# Side-chain replacements in a minibinder against an NlpC/P60 domain-containing protein

The target was an NlpC/P60 domain-containing protein from Streptosporangiaceae.

Target sequence: MRVRQPAVVSSGRPEVSRAPSGPSRARSAPTRRSGLPSPGQTAVAAALRQVGRPYVWGGGSSAGPTGGGFDCSGLALHAWSRAGAALTHYTGSQFRQGRRVPFSQLRPGDLVFFGGGTGDPTHVGVYVKNGVMVHAPKTGDIVRTTDFAASTYYRSRYRGAVRPTPRTAAS

Starting minibinder sequence: MLDEDDLFDEFIDFLFEFLMKAMKDAKDFFKRNKKKKKGTTSSDDDSDSDPDFPGYPRRLYLIVDYYFDYYFKNFLDKSKKKK

Folding the sequences together gives this model.
């Protein structure tokens, strides 16, 4: 039996900036001024609404919690379904379902990824602001906010961020 | 003069401040109850877990949902004041 290993893509690891280089307040393009929140703002609001729901392994759907709660990728899937984007219920797929975003350019709704070493990331959160994400951490926990930019644990596991794109959603 | 992005950011800020306060109040409540009953309970310190989030009331999500609607209505009302 031969162990299959995916080819390691030798792209440079993301540059992890120290805390002072968090996202700055950049002016948005005027076309988003139609009186509606952006897709990312919609997604983050949907995720924050779920704070307090229990972590449920395999939990979450486009319609809301399943089994009363969410896992990490299920929360991200739910949040972006409110913004009109369809994500796969798997963290590794979500890592590829949008544009890569540097840490200094994070916006509300961006997906932030952690863990997995050289493989697929094992954890995902929805970026809120100021280095804070909303996520479903693990069994026995709840959907909650975490200041991942100030956390040694999350900083050391950071894999980068993805902004879901409208390729799979009309908005 | 506030635009839609500034109003939504304000809504998120209010909600975020509420969540931070609710988490702090829940943490203080659990510390008080832990002090009364801690002598027999094993401390479940998971080494791979985020250690900054102790247990919360089962009904926290209902409180969050209520205040989400409250602050979101305020955001909608402000957004509809176009004059």
């Amino acid at each position: 039996m031969r162990v299959r290993q995916p080819a390691v893509v030798s792209s440079g690891r993301p540059e992890v900036s120290r805390a002072p280089s968090g996202p700055s307040r950049a002016r948005s393009a005027p076309t988003r001024r139609s009186g509606l929140p952006s897709p990312g703002q919609t997604a983050v609001a949907a995720a924050l609404r779920q704070v307090g729901r229990p972590y449920v392994w395999g939990g979450g759907s486009s319609a809301g919690p399943t089994g009363g709660g969410f896992d990490c990728s299920g929360l991200a899937l739910h949040a972006w379904s409110r913004a009109g984007a369809a994500l796969t219920h798997y963290t590794g797929s979500q890592f590829r379902q949008g544009r890569r975003v540097p840490f200094s350019q994070l916006r509300p709704g961006d997906l932030v990824f952690f863990g997995g070493g050289t493989g697929d990331p094992t954890h995902v959160g929805v970026y809120v602001k100021n280095g804070v994400m909303v996520h479903a951490p693990k069994t026995g926990d709840i959907v909650r906010t975490t200041d991942f930019a100030a956390s040694t644990y999350y900083r050391s596991r950071y894999r980068g961020a993805v902004r879901p794109t409208p390729r799979t959603a009309a908005s | 003069m506030l635009d839609e992005d500034d109003l939504f950011d304000e809504f998120i800020d209010f909600l975020f401040e509420f969540l931070m306060k609710a988490m702090k109040d829940a943490k203080d409540f659990f510390k008080r109850n832990k002090k009364k009953k801690k002598g027999t309970t094993s401390s479940d310190d998971d080494s791979d877990s985020d250690p900054d989030f102790p247990g919360y009331p089962r009904r926290l999500y209902l409180i969050v949902d209520y205040y989400f609607d409250y602050y979101f209505k305020n955001f909608l009302d402000k957004s509809k004041k176009k004059k």

All structures were predicted and all binding outcomes were inferred from them; nothing was measured.

(1) The L15Q mutant ranked lower than the starting design, which remained the reference, meaning the best design so far and the parent of the next mutant. Leu15, in the binder's first helix, had rested against target Leu48, whereas the mutant could not be placed reliably on the target. A polar amide was probably a poor fit for these nonpolar surroundings.

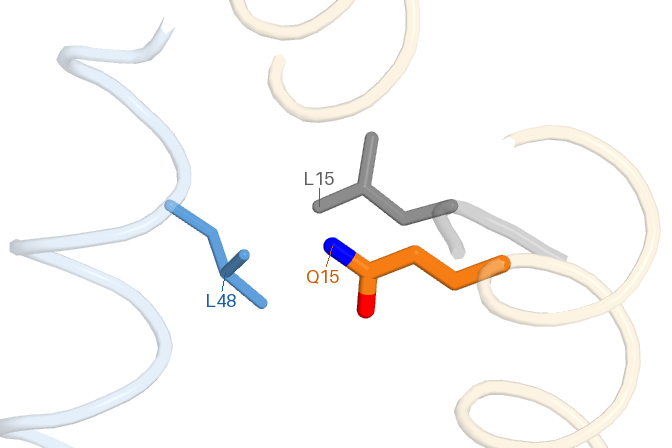
L15Q overlaid on the reference pose near target Leu48, with the old side chain in gray, the new one in orange and the target residue in blue. Only one of the repeated predictions is pictured each time, with dashes for its possible hydrogen bonds; a bond that most other predictions lack is treated as absent in the text.

(2) I12V left predicted binding about the same and was not kept. Ile12 in the first helix had packed against target Leu48, while the shorter valine only grazed target Val44, Leu48 and Val128. The binder shifted, and its Phe53 lost contact with target Ile142. The position appeared to tolerate a smaller hydrophobic side chain without benefiting from it.

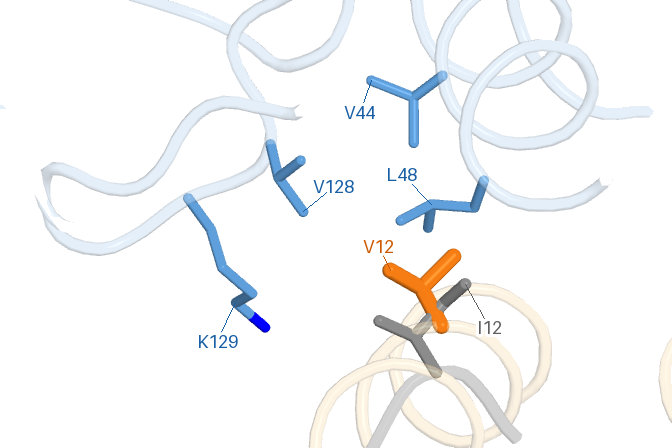
I12V with target Val44, Leu48, Val128 and Lys129.

(3) D13L+D48E was disfavored by the calculation. Binder Asp13, in the first helix, had formed a salt bridge with target Lys129, while Asp48, in the binder's long loop, had no lasting partner. No dependable binding mode emerged for the mutant. Loss of the charge pair was the likelier cause, although the replacements were not tested separately.

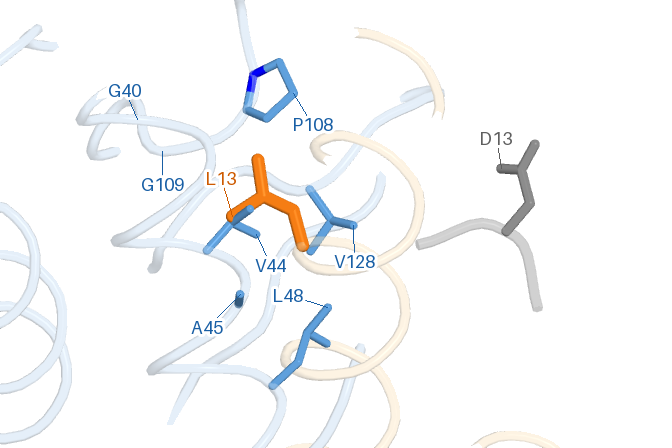
D13L overlaid on the reference pose, with target Gly40, Val44, Ala45, Leu48, Pro108, Gly109 and Val128.

(4) With D65N, predicted binding was weaker. Asp65 in the binder's second helix had made a salt bridge with target Arg49, and with asparagine there the binder's placement became uncertain. Because asparagine has nearly the shape of aspartate but is neutral, the result suggested that the negative charge itself mattered.

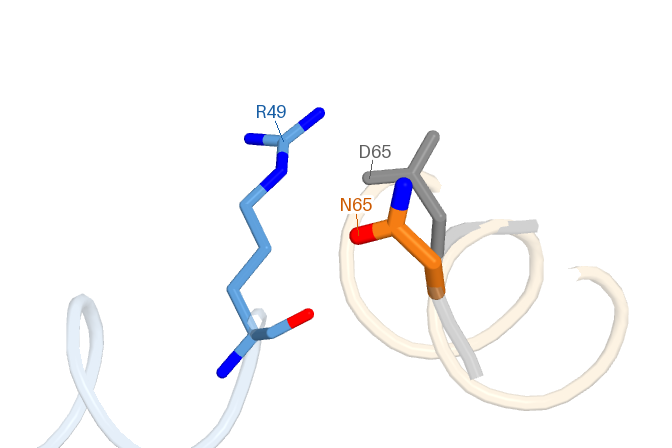
D65N overlaid on the reference pose beside target Arg49.

(5) F68L+D69E gave a poorer predicted binder. In the second helix, Phe68 had lain against target Ala45 and Arg49, and Asp69 had paired with the same arginine. The mutant had no well-defined position on the target. Since glutamate preserved the charge, removal of the broad aromatic face was a plausible cause, but the double replacement could not establish this.

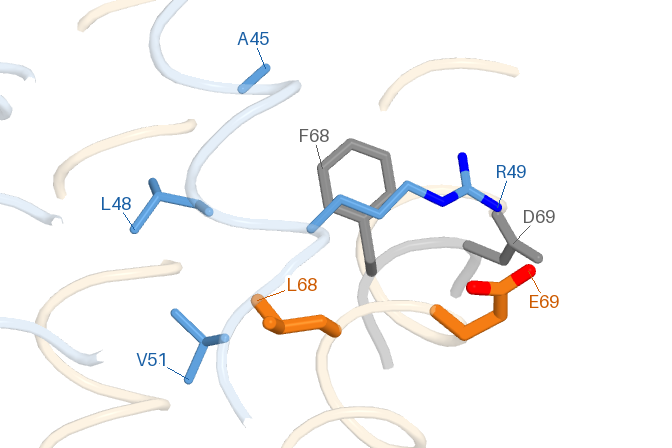
F68L+D69E overlaid on the reference pose, with target Ala45, Leu48, Arg49 and Val51.

(6) I12R+L60A ranked below the reference. Binder Ile12 had contacted target Leu48, and Leu60 in the second helix had covered target Gly52. The mutant yielded no trustworthy model of the complex. Arginine brought a charge to a hydrophobic patch and alanine removed most of a packing side chain, so either could have been responsible.

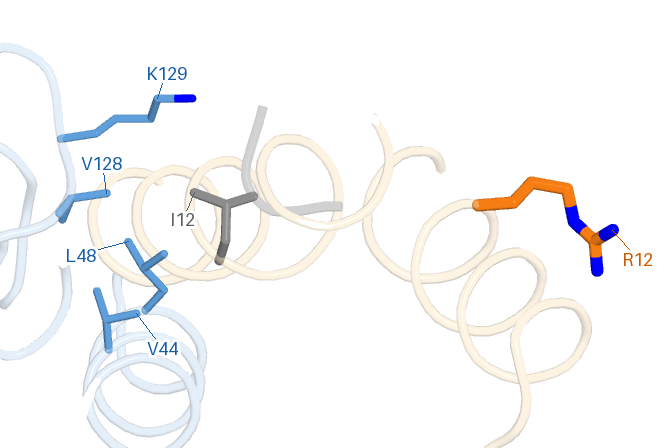
I12R overlaid on the reference pose, with target Val44, Leu48, Val128 and Lys129.

(7) L15T+F16Q+V64Y was computed to be unfavorable. Binder Leu15 had packed against target Leu48, binder Phe16 against target Val132, and binder Val64 against target Arg49 and Val51. The mutant's docking was unresolved. Added polarity on the first helix and added bulk on the second may both have disturbed the hydrophobic face, but their effects could not be separated.

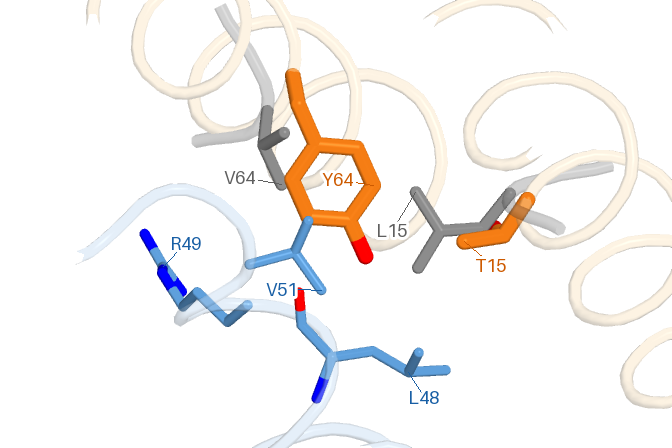
V64Y and L15T overlaid on the reference pose, with target Leu48, Arg49 and Val51.

(8) F8W ranked about level with the reference and was not adopted. Phe8, early in the first helix, had touched target Pro37 and Gln41. Tryptophan kept both contacts, reached target Leu36 and formed a hydrogen bond to the backbone of target Gly35. The binder moved, bringing its Phe16 against target Val128. The site seemed to have room for a larger ring, although the added contacts brought no predicted gain.

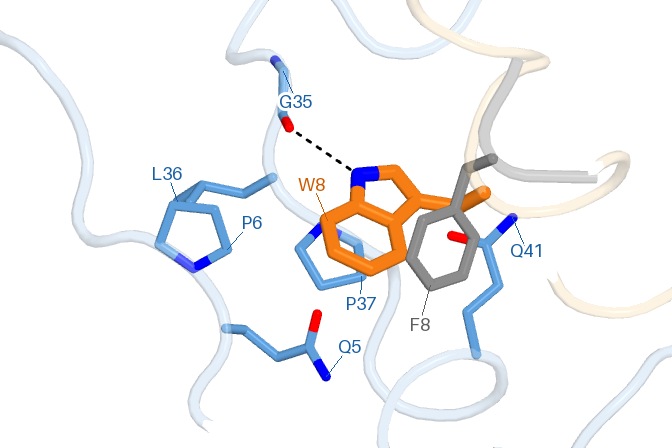
F8W, with the earlier binder overlaid on the new pose, near target Gln5, Pro6, Gly35, Leu36, Pro37 and Gln41.

(9) D48K made no appreciable difference to predicted binding, so the starting design remained the reference. Neither aspartate nor lysine at this loop position engaged the target consistently, which may explain why reversing the charge was tolerated. The pose shifted nonetheless, and binder Pro54 came against target Asp141.

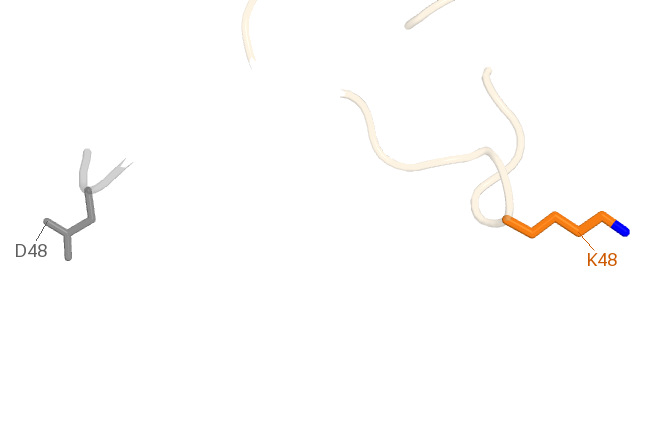
D48K, with the earlier binder overlaid on the new pose and no target residue near enough to be drawn.

(10) K27D ranked far higher and became the reference. Lys27 in the first helix had made no persistent contact with the target, whereas Asp27 formed a salt bridge with target Arg144. Binder Phe16 also gained packing against target Val128. The large gain probably came from placing a complementary charge near the arginine, where lysine may have been repelled.

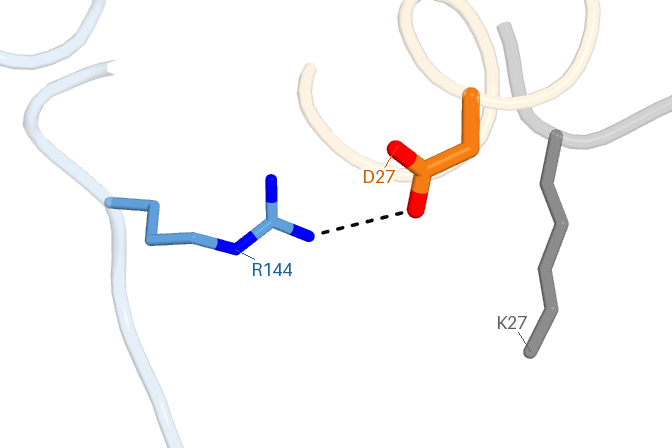
K27D with target Arg144.

(11) Predicted binding was far weaker for E4W+D9Y+I12M+D69N. In the reference, binder Glu4 lay against target Gly35, and binder Asp9 hydrogen-bonded to target Gln41. Binder Ile12 sat among target Val44, Ala45 and Leu48, while binder Asp69 paired with target Arg49. The mutant could not be positioned with any certainty. It had lost three acidic groups near a basic surface and acquired two bulky rings, so both charge and crowding were possible causes.

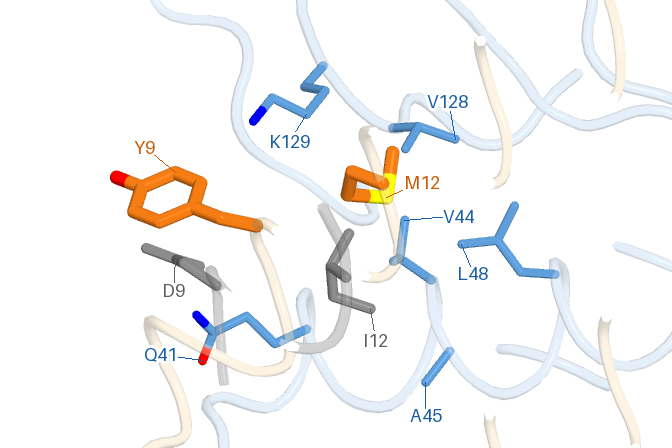
I12M and D9Y overlaid on the reference pose, with target Gln41, Val44, Ala45, Leu48, Val128 and Lys129.

(12) D6E+F16L+K80Q+K83Q was a better predicted binder, and all four replacements were carried forward. Binder Phe16 had contacted target Val128 and Val132; Leu16 contacted target Val128 and Lys129. Binder positions 6 and 80 had no regular partner before or after, and position 83 lost a marginal contact with target Arg32. Elsewhere, binder Glu4 gained a hydrogen bond to the backbone of target Gly35, and binder Asp5 took over from Asp9 in bonding to target Gln41. Binder Phe8 exchanged target Pro37 for Val44, and binder Ile12 left target Ala45. Repacking of the first helix or the removal of two positive charges could have helped, but neither was isolated.

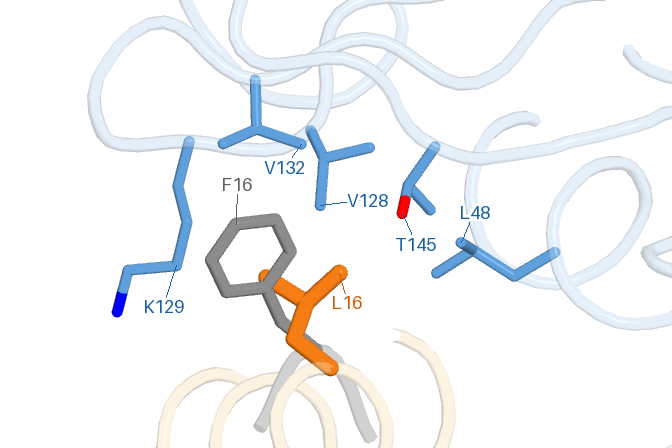
F16L with target Leu48, Val128, Lys129, Val132 and Thr145.

(13) The calculation favored D69E+S79L, which became the next reference. The salt bridge from binder Asp69 to target Arg49 gave way to a glancing contact from Glu69. Farther along the second helix, Leu79 packed against target Gly35, where serine had made no stable contact, and binder Phe8 reached target Pro108. The new nonpolar packing seemed the likelier source of the gain, although S79L was not examined alone. The tolerance of Glu69 also pointed toward F68L as the liability in mutant 5.

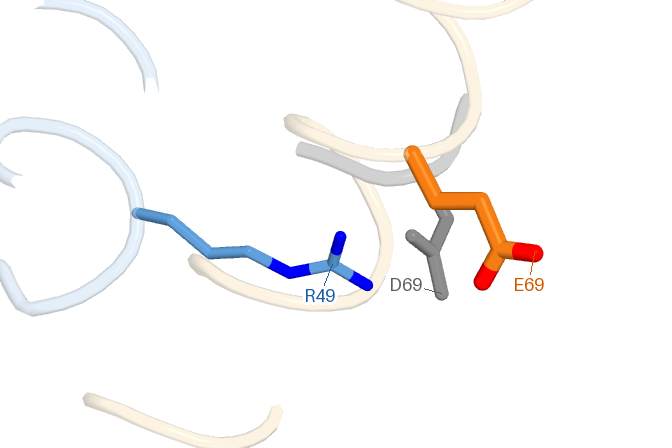
D69E with target Arg49.

(14) M23Q+F53W+Y56R+Y61A ranked lower. Met23 in the first helix had packed against target Val51, Ile142 and Arg144. Glutamine exchanged the Ile142 contact for target Thr145, hydrogen-bonding to its backbone and side chain. In the binder loop, Phe53 had touched target Pro54, and Tyr56 had rested on target Ile142 while hydrogen-bonding to target Arg144; neither new residue held a contact. Ala61 in the second helix retained target Gly52 but lost Arg53. Binder Leu16 also gained target Thr145, and binder Glu4 lost its bond to the target Gly35 backbone. The new polar contacts apparently did not compensate for the lost aromatic packing.

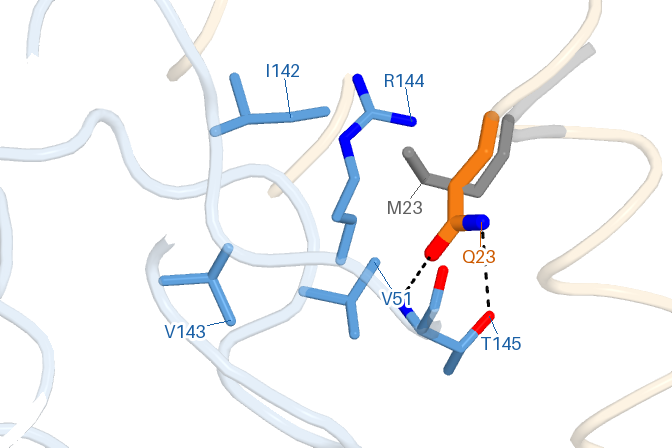
M23Q with target Val51, Ile142, Val143, Arg144 and Thr145.

(15) F11M+E69K was a far poorer predicted binder. Phe11 in the first helix had no sustained target contact, and binder Glu69 had only brushed target Arg49. No reliable arrangement of the two chains was found. Lysine may have repelled that arginine, which was also the partner of binder Asp65, although an effect of F11M on the binder's own fold could not be excluded.

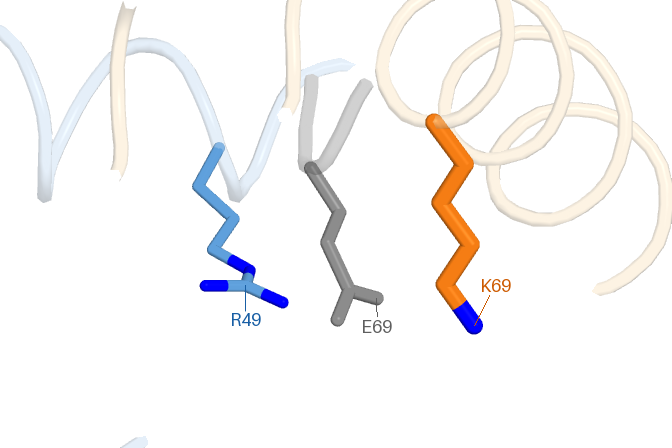
E69K overlaid on the reference pose beside target Arg49.

(16) With E4G+L15M+M23L, predicted binding was stronger, and this mutant became the reference. All three replacements lay in the first helix. Gly4 gave up hydrogen bonds to target Ser34 and the Gly35 backbone, Met15 did not maintain the contact with target Leu48, and Leu23 kept target Val51 and Arg144 but not Ile142. Binder Ile12 gained target Val128, while binder Asp5 lost a salt bridge with target Arg32. These changes, mostly losses, did not explain the improvement. They did suggest that L15Q had suffered from its polarity more than from losing target Leu48.

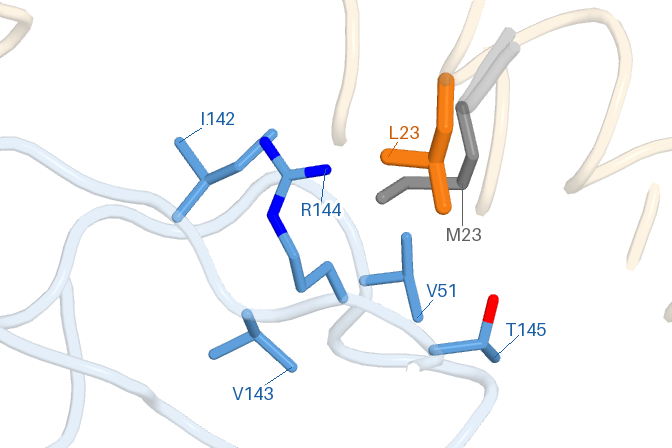
M23L with target Val51, Ile142, Val143, Arg144 and Thr145.

(17) K82W was strongly disfavored by the calculation. Lys82, at the end of the second helix, had no regular partner on the target, yet with tryptophan there the binding mode became uncertain. The contacts offered no explanation for so large an effect.

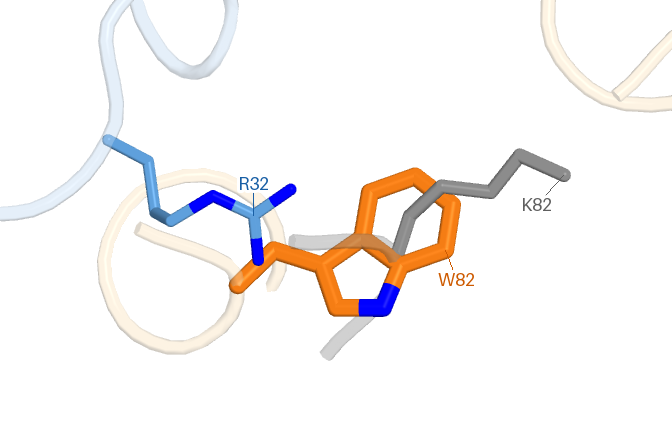
K82W overlaid on the reference pose, with target Arg32.

(18) F14K was computed to be about neutral and was not retained. Neither side chain at this first-helix position stayed in contact with the target, which probably allowed so different a residue to be accommodated. Elsewhere, binder Phe8 gained packing against target Ala45, and binder Tyr56 lost a hydrogen bond to target Asp141.

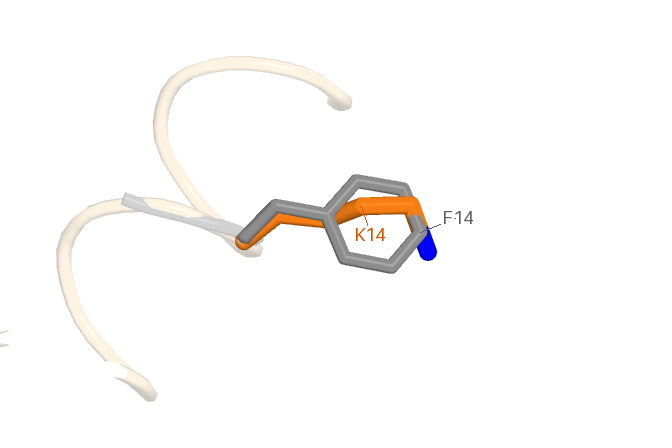
F14K, with the earlier binder overlaid on the new pose and no target residue near enough to be drawn.

The best design overall was mutant 16, which ranked far higher than the starting design and carried E4G+D6E+L15M+F16L+M23L+K27D+D69E+S79L+K80Q+K83Q.

Final minibinder sequence: MLDGDELFDEFIDFMLEFLMKALKDADDFFKRNKKKKKGTTSSDDDSDSDPDFPGYPRRLYLIVDYYFEYYFKNFLDKLQKKQ

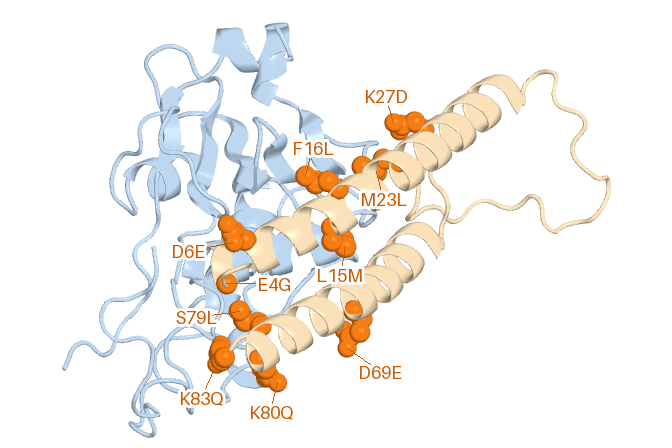
The whole final complex, with the target in pale blue, the binder in pale orange and side chains that differ from the start as orange spheres.

The predictions favored acidic binder residues opposite the target's basic side chains: Asp27 for target Arg144, Asp65 and Glu69 for target Arg49, and Asp9 and Asp13 for target Lys129. The evidence was firmest at binder positions 27 and 65, each of which was changed alone.

Between these charges, the favored surface was hydrophobic. Binder position 8 accepted phenylalanine or tryptophan near target Gln41. Aliphatic residues at binder positions 12 and 16 met target Val128 and Lys129, and those at 19, 23 and 64 met target Val51. Leucines at binder positions 60 and 79 covered target Gly52 and Gly35, respectively. The best design also retained aromatic packing through its Phe53, Tyr56, Tyr61, Phe68 and Phe75, although none of these was tested individually.

The predictions disfavored a polar residue at binder position 15, loss of the charge at 65 and, for unclear reasons, tryptophan at 82. Combined replacements argued more tentatively against positive charge at 12 or 69, removal of the acid at 13, and replacement of the aromatic residues at 53, 56, 61 and 68.